The target is a NUDIX hydrolase from Streptomyces, possibly a single domain of the full protein. The site is a largely nonpolar patch formed by strands, neighbouring loops and the edge of a helix, with exposed backbone groups and an arginine to one side.

Target sequence: MTPALARVELLVWRPANPRDPGDLAAGWPEVLQVRAGASPWRLPGVALRAGEPVRAAAARVAYAVGLTLPARTRVLSAHRQPDTSGGPVRLTLVVDGGWVVAFEVPRSAEELVPCRCQPTTHRRRWAHAETADPATLDALRAALSHPAREESQPR

The binder is a helical miniprotein of 74 residues that faces the site with its first two helices and the loop between them.

Starting binder: GLEKILKEHLKVLKQMAKEDRDEVIEFVRELLIDYIEENREEYSDMDDEDIEGFADKKIEDMKEELAIYDKENQ

Co-folded model of the target and the binder:
Amino acid sequence: MTPALARVELLVWRPANPRDPGDLAAGWPEVLQVRAGASPWRLPGVALRAGEPVRAAAARVAYAVGLTLPARTRVLSAHRQPDTSGGPVRLTLVVDGGWVVAFEVPRSAEELVPCRCQPTTHRRRWAHAETADPATLDALRAALSHPAREESQPR
Amino acid sequence: GLEKILKEHLKVLKQMAKEDRDEVIEFVRELLIDYIEENREEYSDMDDEDIEGFADKKIEDMKEELAIYDKENQ
Repeated sequence: MTPALARVELLVWRPANPRDPGDLAAGWPEVLQVRAGASPWRLPGVALRAGEPVRAAAARVAYAVGLTLPARTRVLSAHRQPDTSGGPVRLTLVVDGGWVVAFEVPRSAEELVPCRCQPTTHRRRWAHAETADPATLDALRAALSHPAREESQPR
Repeated sequence: GLEKILKEHLKVLKQMAKEDRDEVIEFVRELLIDYIEENREEYSDMDDEDIEGFADKKIEDMKEELAIYDKENQ
């Protein structure tokens, strides 16, 4: 069995100005983060399986958080991220999960909601983008740089 | 180093669906350029055009290795 060398993460964001998601004068968007147990908060994601298309992995993440992916797959950034459990360094691909207006996934940033992918001890929150790590900010800047942004839809 | 970056990402690319490789290859190209710029003392005889050409050549070599791998694993 070949160990997974890549991870697909989904950027799901909540703009400060839902009428104009790219309007940073209203403030930076919030981003969806998850945590299992005592692990650091991070974007929701899964290990990419051998031969699995990136969109298929992104769809698994979207299903787990209760969203439908935008029609078009956009890889916003790639970075190398050490596994906090002491595993090998792996490539992380951040895919645009789209933006939401008043969608609560989870209902509150601190609410414990079982994830369909890991139904125990999984927590979810909306985090202010400025407190996110540099890789998340790079991905968000990429998502904001296009004239039109696809809205993520609830399942 | 450069060789480590190429080796690690070649392993990733071999496991990926072929349709997703181009985006990762472009990110690897950017990583090579960034590495050379961060280690300019080691590469002091290159101007910016040389750096991009050098990265392009390394990427071409990596693509050739991928093609050989794909043919052998059809």

Every structure and every effect on binding described here comes from computation, not experiment. Each step mutates the reference, meaning the best design so far, and is compared with it. Mutated positions always belong to the binder.

## Step 1: D20W

D20, in helix 2, lies against target P53 and V54 and hydrogen-bonds to the V54 backbone. Relative to the reference, D20W seems to strongly disfavor complex formation in the model, and it is dropped. The variant cannot be placed reliably on the target. Tryptophan probably both forfeits the hydrogen bond and crowds a space suited to a short side chain.

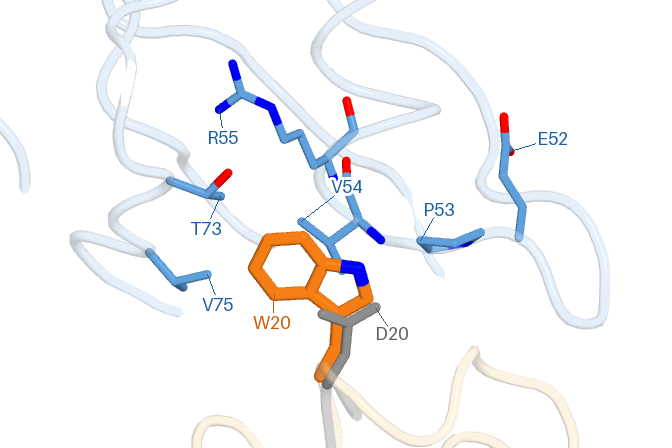
D20W overlaid on the reference pose near target P53, V54 and R55, with the old side chain gray, the new one orange and target residues blue. In every panel, a dashed line is a polar contact in that particular model; the text follows the consensus of the predictions, so the two can differ.

## Step 2: K11L+A17F+D20Q

K11 grazes target L5, the loop residue A17 rests on target P53, and D20 bonds to the target backbone at V54. Predicted binding deteriorates sharply, so the reference stays. No dependable complex emerges. Glutamine is polar but longer than aspartate and uncharged, so it may not reproduce the bond, although either other mutation could be responsible.

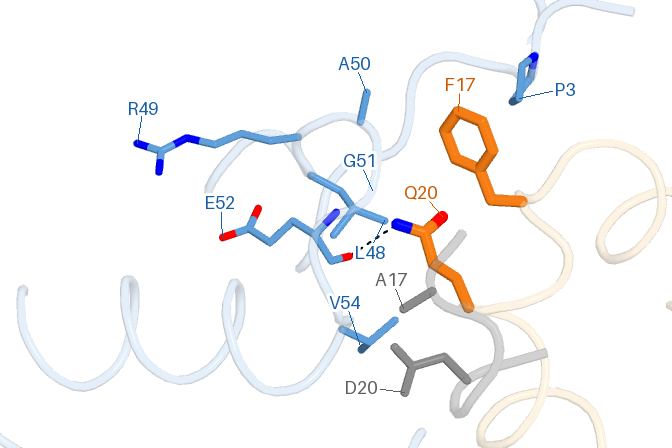
D20Q and A17F, with the target stretch L48 to E52 and V54.

## Step 3: V12I+E23G+V24M

V12 contacts target L5 and L91, E23 contacts target V75, and V24 contacts target L93. The computed change in binding is a large decrease, and the set is discarded. The binding mode becomes uncertain. Glycine removes a contact and tends to destabilize helices, while the other two mutations enlarge interface side chains; their effects cannot be separated.

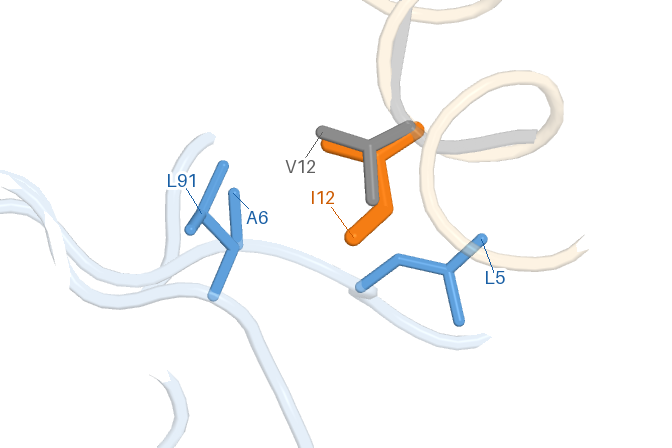
V12I overlaid on the reference pose, with target L5, A6 and L91.

## Step 4: Q15V+D20P+F27R

Q15 touches target L5 and makes a backbone-to-backbone hydrogen bond with target G51. D20 sits at target V54, and F27 covers target V75 to A78. The combination is predicted to be highly unfavorable for binding and is not kept. With no trustworthy pose, we can only note that proline cannot supply aspartate's hydrogen bond and that arginine brings charge to a mostly nonpolar surface.

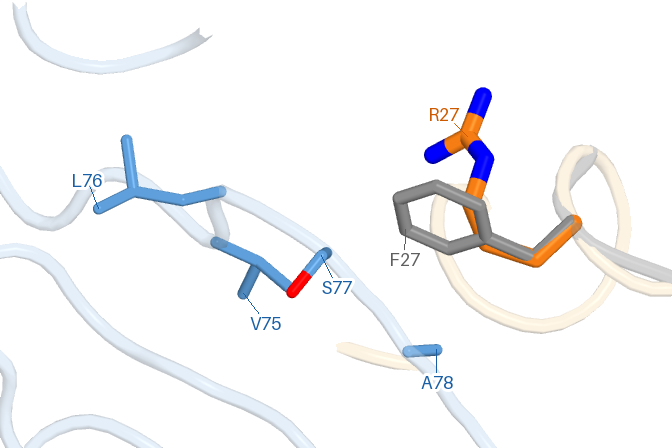
F27R overlaid on the reference pose, with target V75 to A78.

## Step 5: K11W+M16I+E23V

K11 brushes target L5, M16 lightly touches target L48, G51, V54 and L93, and E23 meets target V75. With these mutations, predicted affinity falls, and the reference is retained.

The binder shifts on the target. I16 settles against target V54 and L93 and V23 against V75 and S77, while W11 only skims the surface. Binder D20 and F27 gain contacts, but E8 loses its salt bridge to target R80, H9 loses contact with that arginine, and the Q15 bond to target G51 disappears. The added nonpolar contact apparently does not repay these losses.

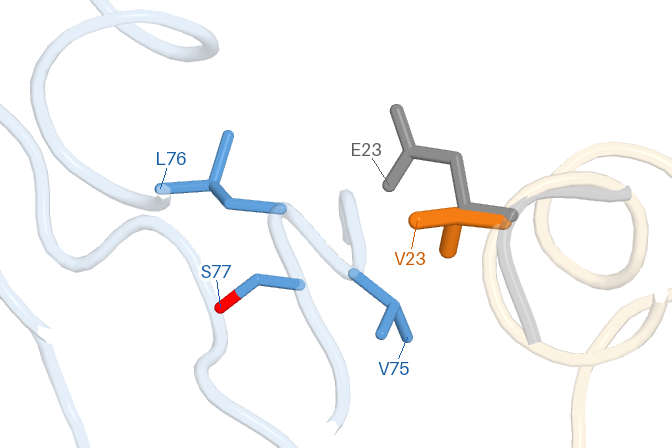
E23V with target V75, L76 and S77, the old binder overlaid on the new pose.

## Step 6: D20F

Here the aspartate bonded to target V54 becomes phenylalanine. Relative to the reference, D20F appears to strongly disfavor the modelled complex and is rejected. No reliable pose is found. Two single mutations now suggest that an aromatic ring cannot replace this small hydrogen-bond acceptor, even beside nonpolar target residues.

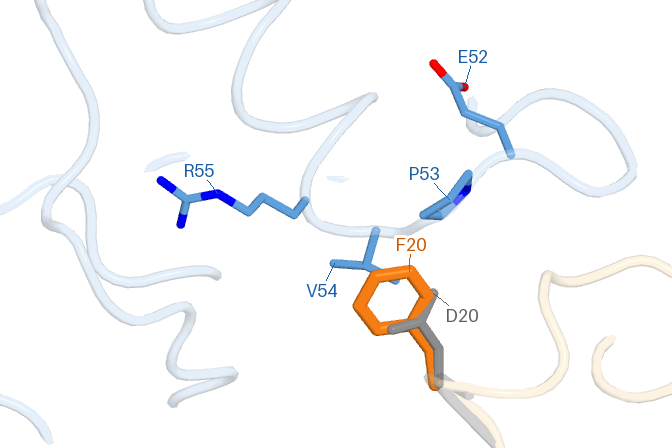
D20F overlaid on the reference pose, with target E52 to R55.

## Step 7: Q15S+E23F+F27Q

In the reference, Q15 meets target L5 and G51, E23 meets target V75, and F27 spans target V75 to A78. Predicted binding holds steady, and the reference is unchanged.

S15 keeps the bond to target G51, as a main-chain interaction allows. Q27 touches only target A78, but F23 covers V75 and S77, and binder V24 moves from target L93 to L91. The new ring at 23 may compensate for the one lost at 27.

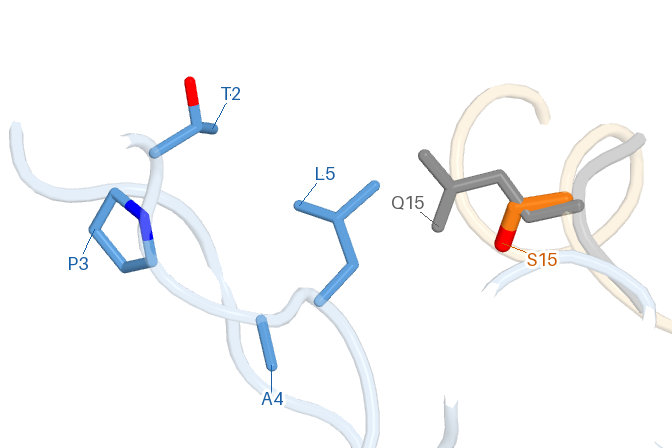
Q15S with target T2 to L5.

## Step 8: E8Y+V12S+M16Y

E8 forms a salt bridge with target R80, V12 lies on target L5 and L91, and M16 makes only glancing contacts. The computed effect on binding is a decrease, so these are left behind.

Y8 reaches target P3, P88 and V89 and bonds to the A4 backbone, while Y16 meets target A6 and L48. Binder K11 and L31 also gain contacts. However, S12 hardly engages, the salt bridge is gone, and binder H9 and V24 lose target R80 and L93, respectively. Peripheral gains seem a poor exchange for central nonpolar packing.

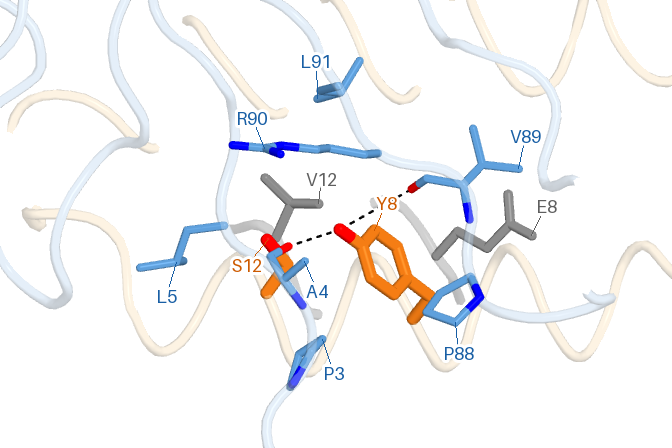
E8Y and V12S with target P3 to L5 and P88 to L91.

## Step 9: E8W+E19F+D20W

E8 pairs with target R80, E19 grazes target P53, and D20 bonds to target V54. This trio is predicted to be very unfavorable for binding and is set aside. The model finds no convincing placement. D20W did the same alone, so we learn only that the other two mutations do not rescue it.

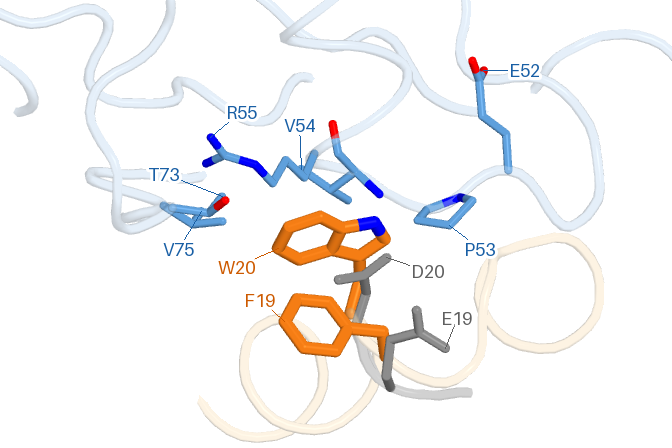
D20W and E19F overlaid on the reference pose, with target E52 to R55.

## Step 10: E8Y+Q15F+D20M

These residues make three polar links, to target R80, G51 and V54, respectively. Once they are mutated, predicted affinity falls steeply, and the reference stands. The complex is poorly defined. Y8 still permitted a pose in step 8, which directs suspicion toward F15 or M20, a flexible side chain without aspartate's carboxylate.

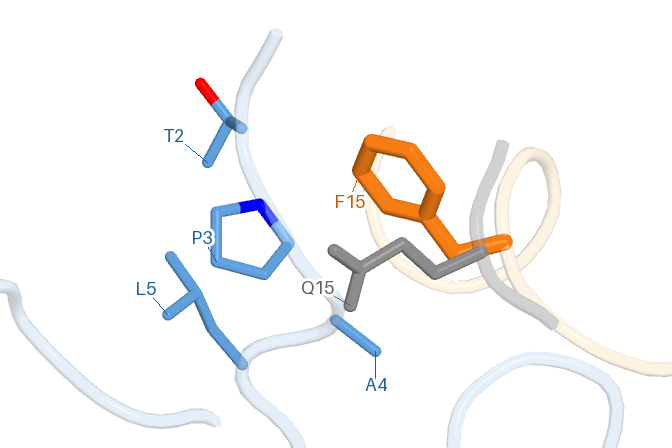
Q15F with target T2 to L5.

## Step 11: H9Q+D20Y+E23W

H9 lies against target R80 and L91, D20 against target P53 and V54, and E23 against target V75. Relative to the reference, the set seems to strongly disfavor complex formation in the prediction, and it is dropped. Again there is no credible pose. Every variant lacking D20 has behaved this way, which fits a specific need for aspartate, though only tryptophan and phenylalanine were tested alone.

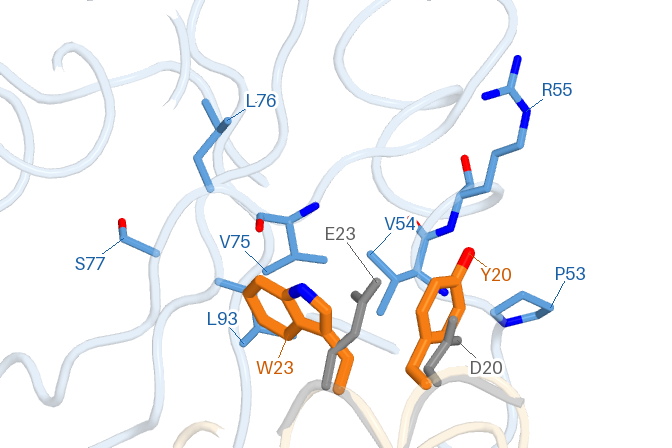
E23W and D20Y overlaid on the reference pose, with target P53 to R55 and V75 to S77.

## Step 12: A17P

A17, in the loop joining helices 1 and 2, touches only target P53. With A17P, predicted binding improves greatly, and this design becomes the reference.

P17 lies along target G51, E52 and P53. Helix 1 gains contacts too: I5 with target R80, K11 with target L5, and V12 with target A6. The E8 salt bridge is absent from this model. Proline's ring adds nonpolar surface and restricts the backbone, so it may fit the target loop while holding the binder's turn in a useful shape.

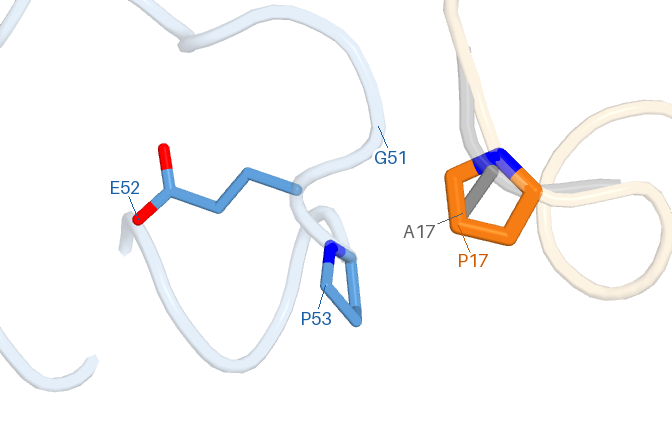
A17P with target G51, E52 and P53.

## Step 13: P17N

P17 covers target G51 to P53. For P17N, the computed binding shows essentially no change, and proline is retained.

N17 keeps the contact with target P53 and hydrogen-bonds to the G51 backbone, while binder H9, V12 and Q15 lose contacts with target L91, A6 and A50, respectively. Proline's rigidity is therefore not the only solution. Asparagine also suits turns, and its hydrogen bond may offset the lost packing.

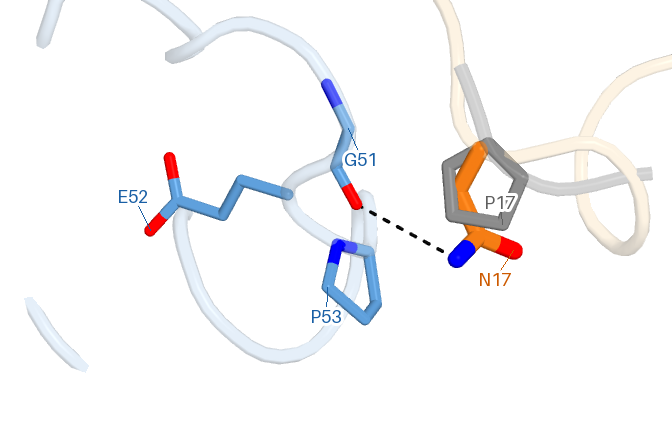
P17N with target G51, E52 and P53.

## Step 14: H9F+F27H+V28I

H9 contacts target R80 and L91, F27 spans target V75 to A78, and V28 just reaches target L91. The combination is predicted to be favorable for binding and becomes the new reference.

F9 keeps both partners, and its more hydrophobic ring plausibly suits leucine and the flat face of arginine. H27 preserves the old ring's coverage and adds a hydrogen bond to the backbone of target V75. I28 makes no lasting target contact. None of the three is tested alone, so the gain belongs to the set.

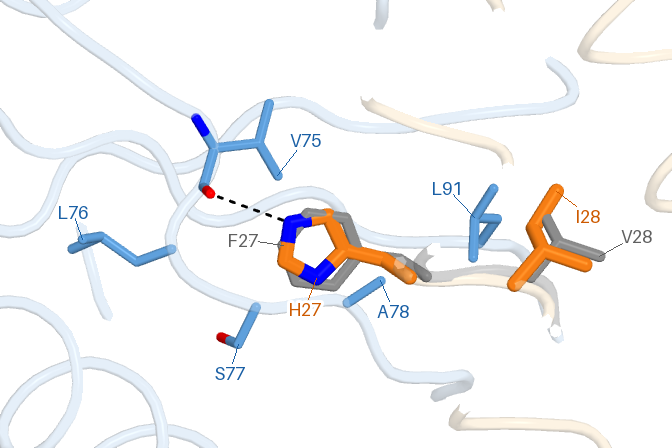
F27H and V28I with target V75 to A78 and L91.

## Step 15: V12I

V12 now rests on target L5 and A6. With isoleucine here, predicted affinity holds steady, and valine stays. I12 keeps both contacts and also reaches target L91, so an extra contact need not bring a gain. This tolerance points toward E23G or V24M as the trouble in step 3, although the background differs.

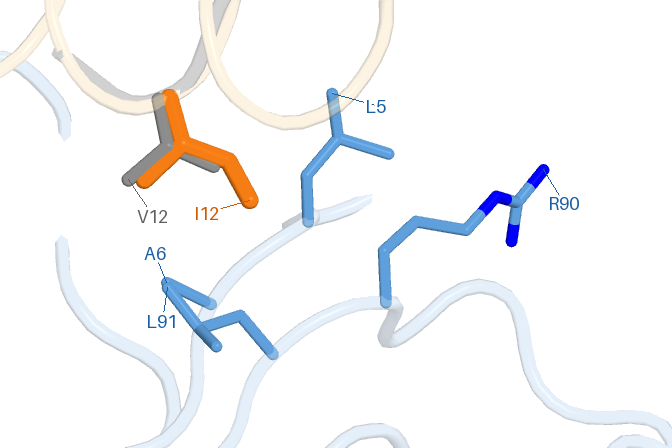
V12I with target L5, A6, R90 and L91.

## Step 16: I5L

Binder I5 leans on target R80. Relative to the reference, I5L seems to leave modelled complex formation unaffected and is not adopted. Leucine makes the same contact, suggesting that the position of the branch matters little here.

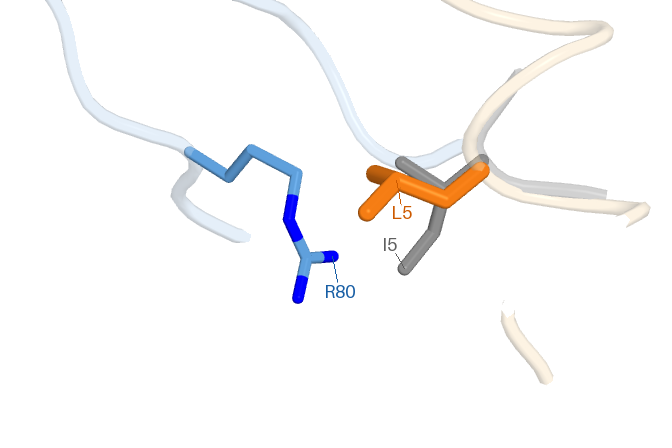
I5L with target R80.

## Step 17: E8G

In the current reference, E8 again forms its salt bridge with target R80. With E8G, predicted binding stays level, so glutamate remains.

G8 only brushes target V89, and binder K4 gains a hydrogen bond to the backbone of target G86. The salt bridge looks dispensable, perhaps because water competes for exposed charges or because the new bond compensates.

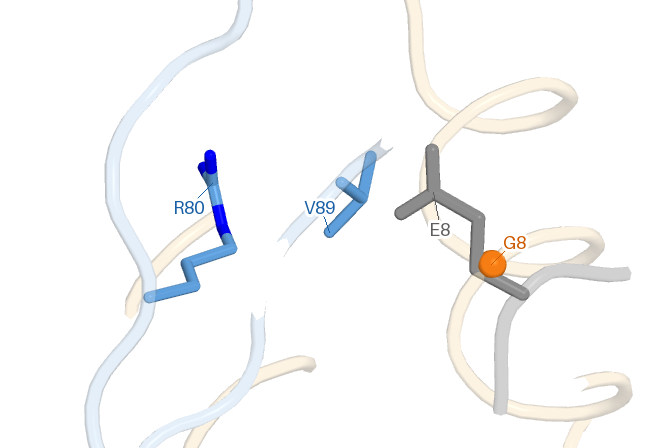
E8G with target R80 and V89.

## Step 18: F54L

Binder F54, in helix 3, has no persistent contact with the target. The computed binding shows no real change, and the mutation is not kept. Leucine is likewise out of contact, as expected for a nonpolar swap away from the interface.

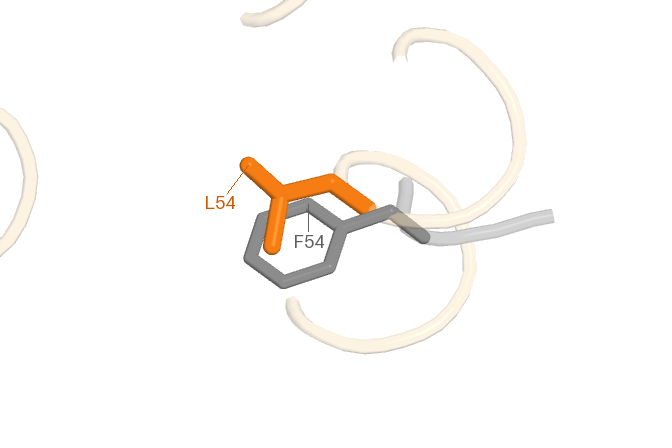
F54L, with no target residue near enough to draw.

## Step 19: E41K

Binder E41 sits in a loop, with no stable target partner. E41K is predicted to be neutral for binding, and the reference stays. Lysine finds no partner either, so the charge reversal is probably too remote to matter.

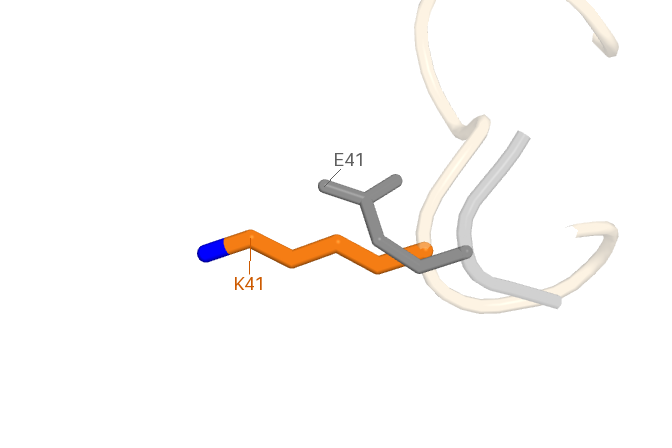
E41K, with no target residue within drawing range.

## What the target wants

The best design is that of step 14, carrying H9F+A17P+F27H+V28I. Its interface is modelled with confidence, and its predicted binding is far better than that of the starting binder.

Final binder: GLEKILKEFLKVLKQMPKEDRDEVIEHIRELLIDYIEENREEYSDMDDEDIEGFADKKIEDMKEELAIYDKENQ

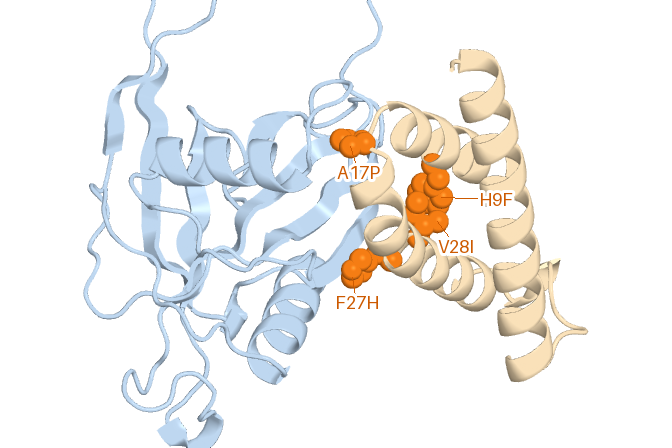
The final complex, with the target pale blue, the binder pale orange and the side chains changed from the start as orange spheres.

The predictions favor keeping aspartate at binder position 20, bonded to the backbone of target V54. Position 17 does best with proline or asparagine against target G51 to P53, the site of the largest gain. Position 15 bonds to target G51 through its backbone, and serine can preserve that link.

Around these anchors, the models favor modest nonpolar side chains: valine or isoleucine at 12 near target L5 and A6, isoleucine or leucine at 5 against target R80, and the original valine at 24 against target L93. Phenylalanine at 9, on target R80 and L91, and histidine at 27, along target V75 to A78, are favored as a set with I28. Binder K11, E23 and L31 complete the interface, while the E8 salt bridge appears optional.

The predictions argue against replacing D20, above all with an aromatic ring, and against trading established packing and backbone bonds for bulky groups at the rim.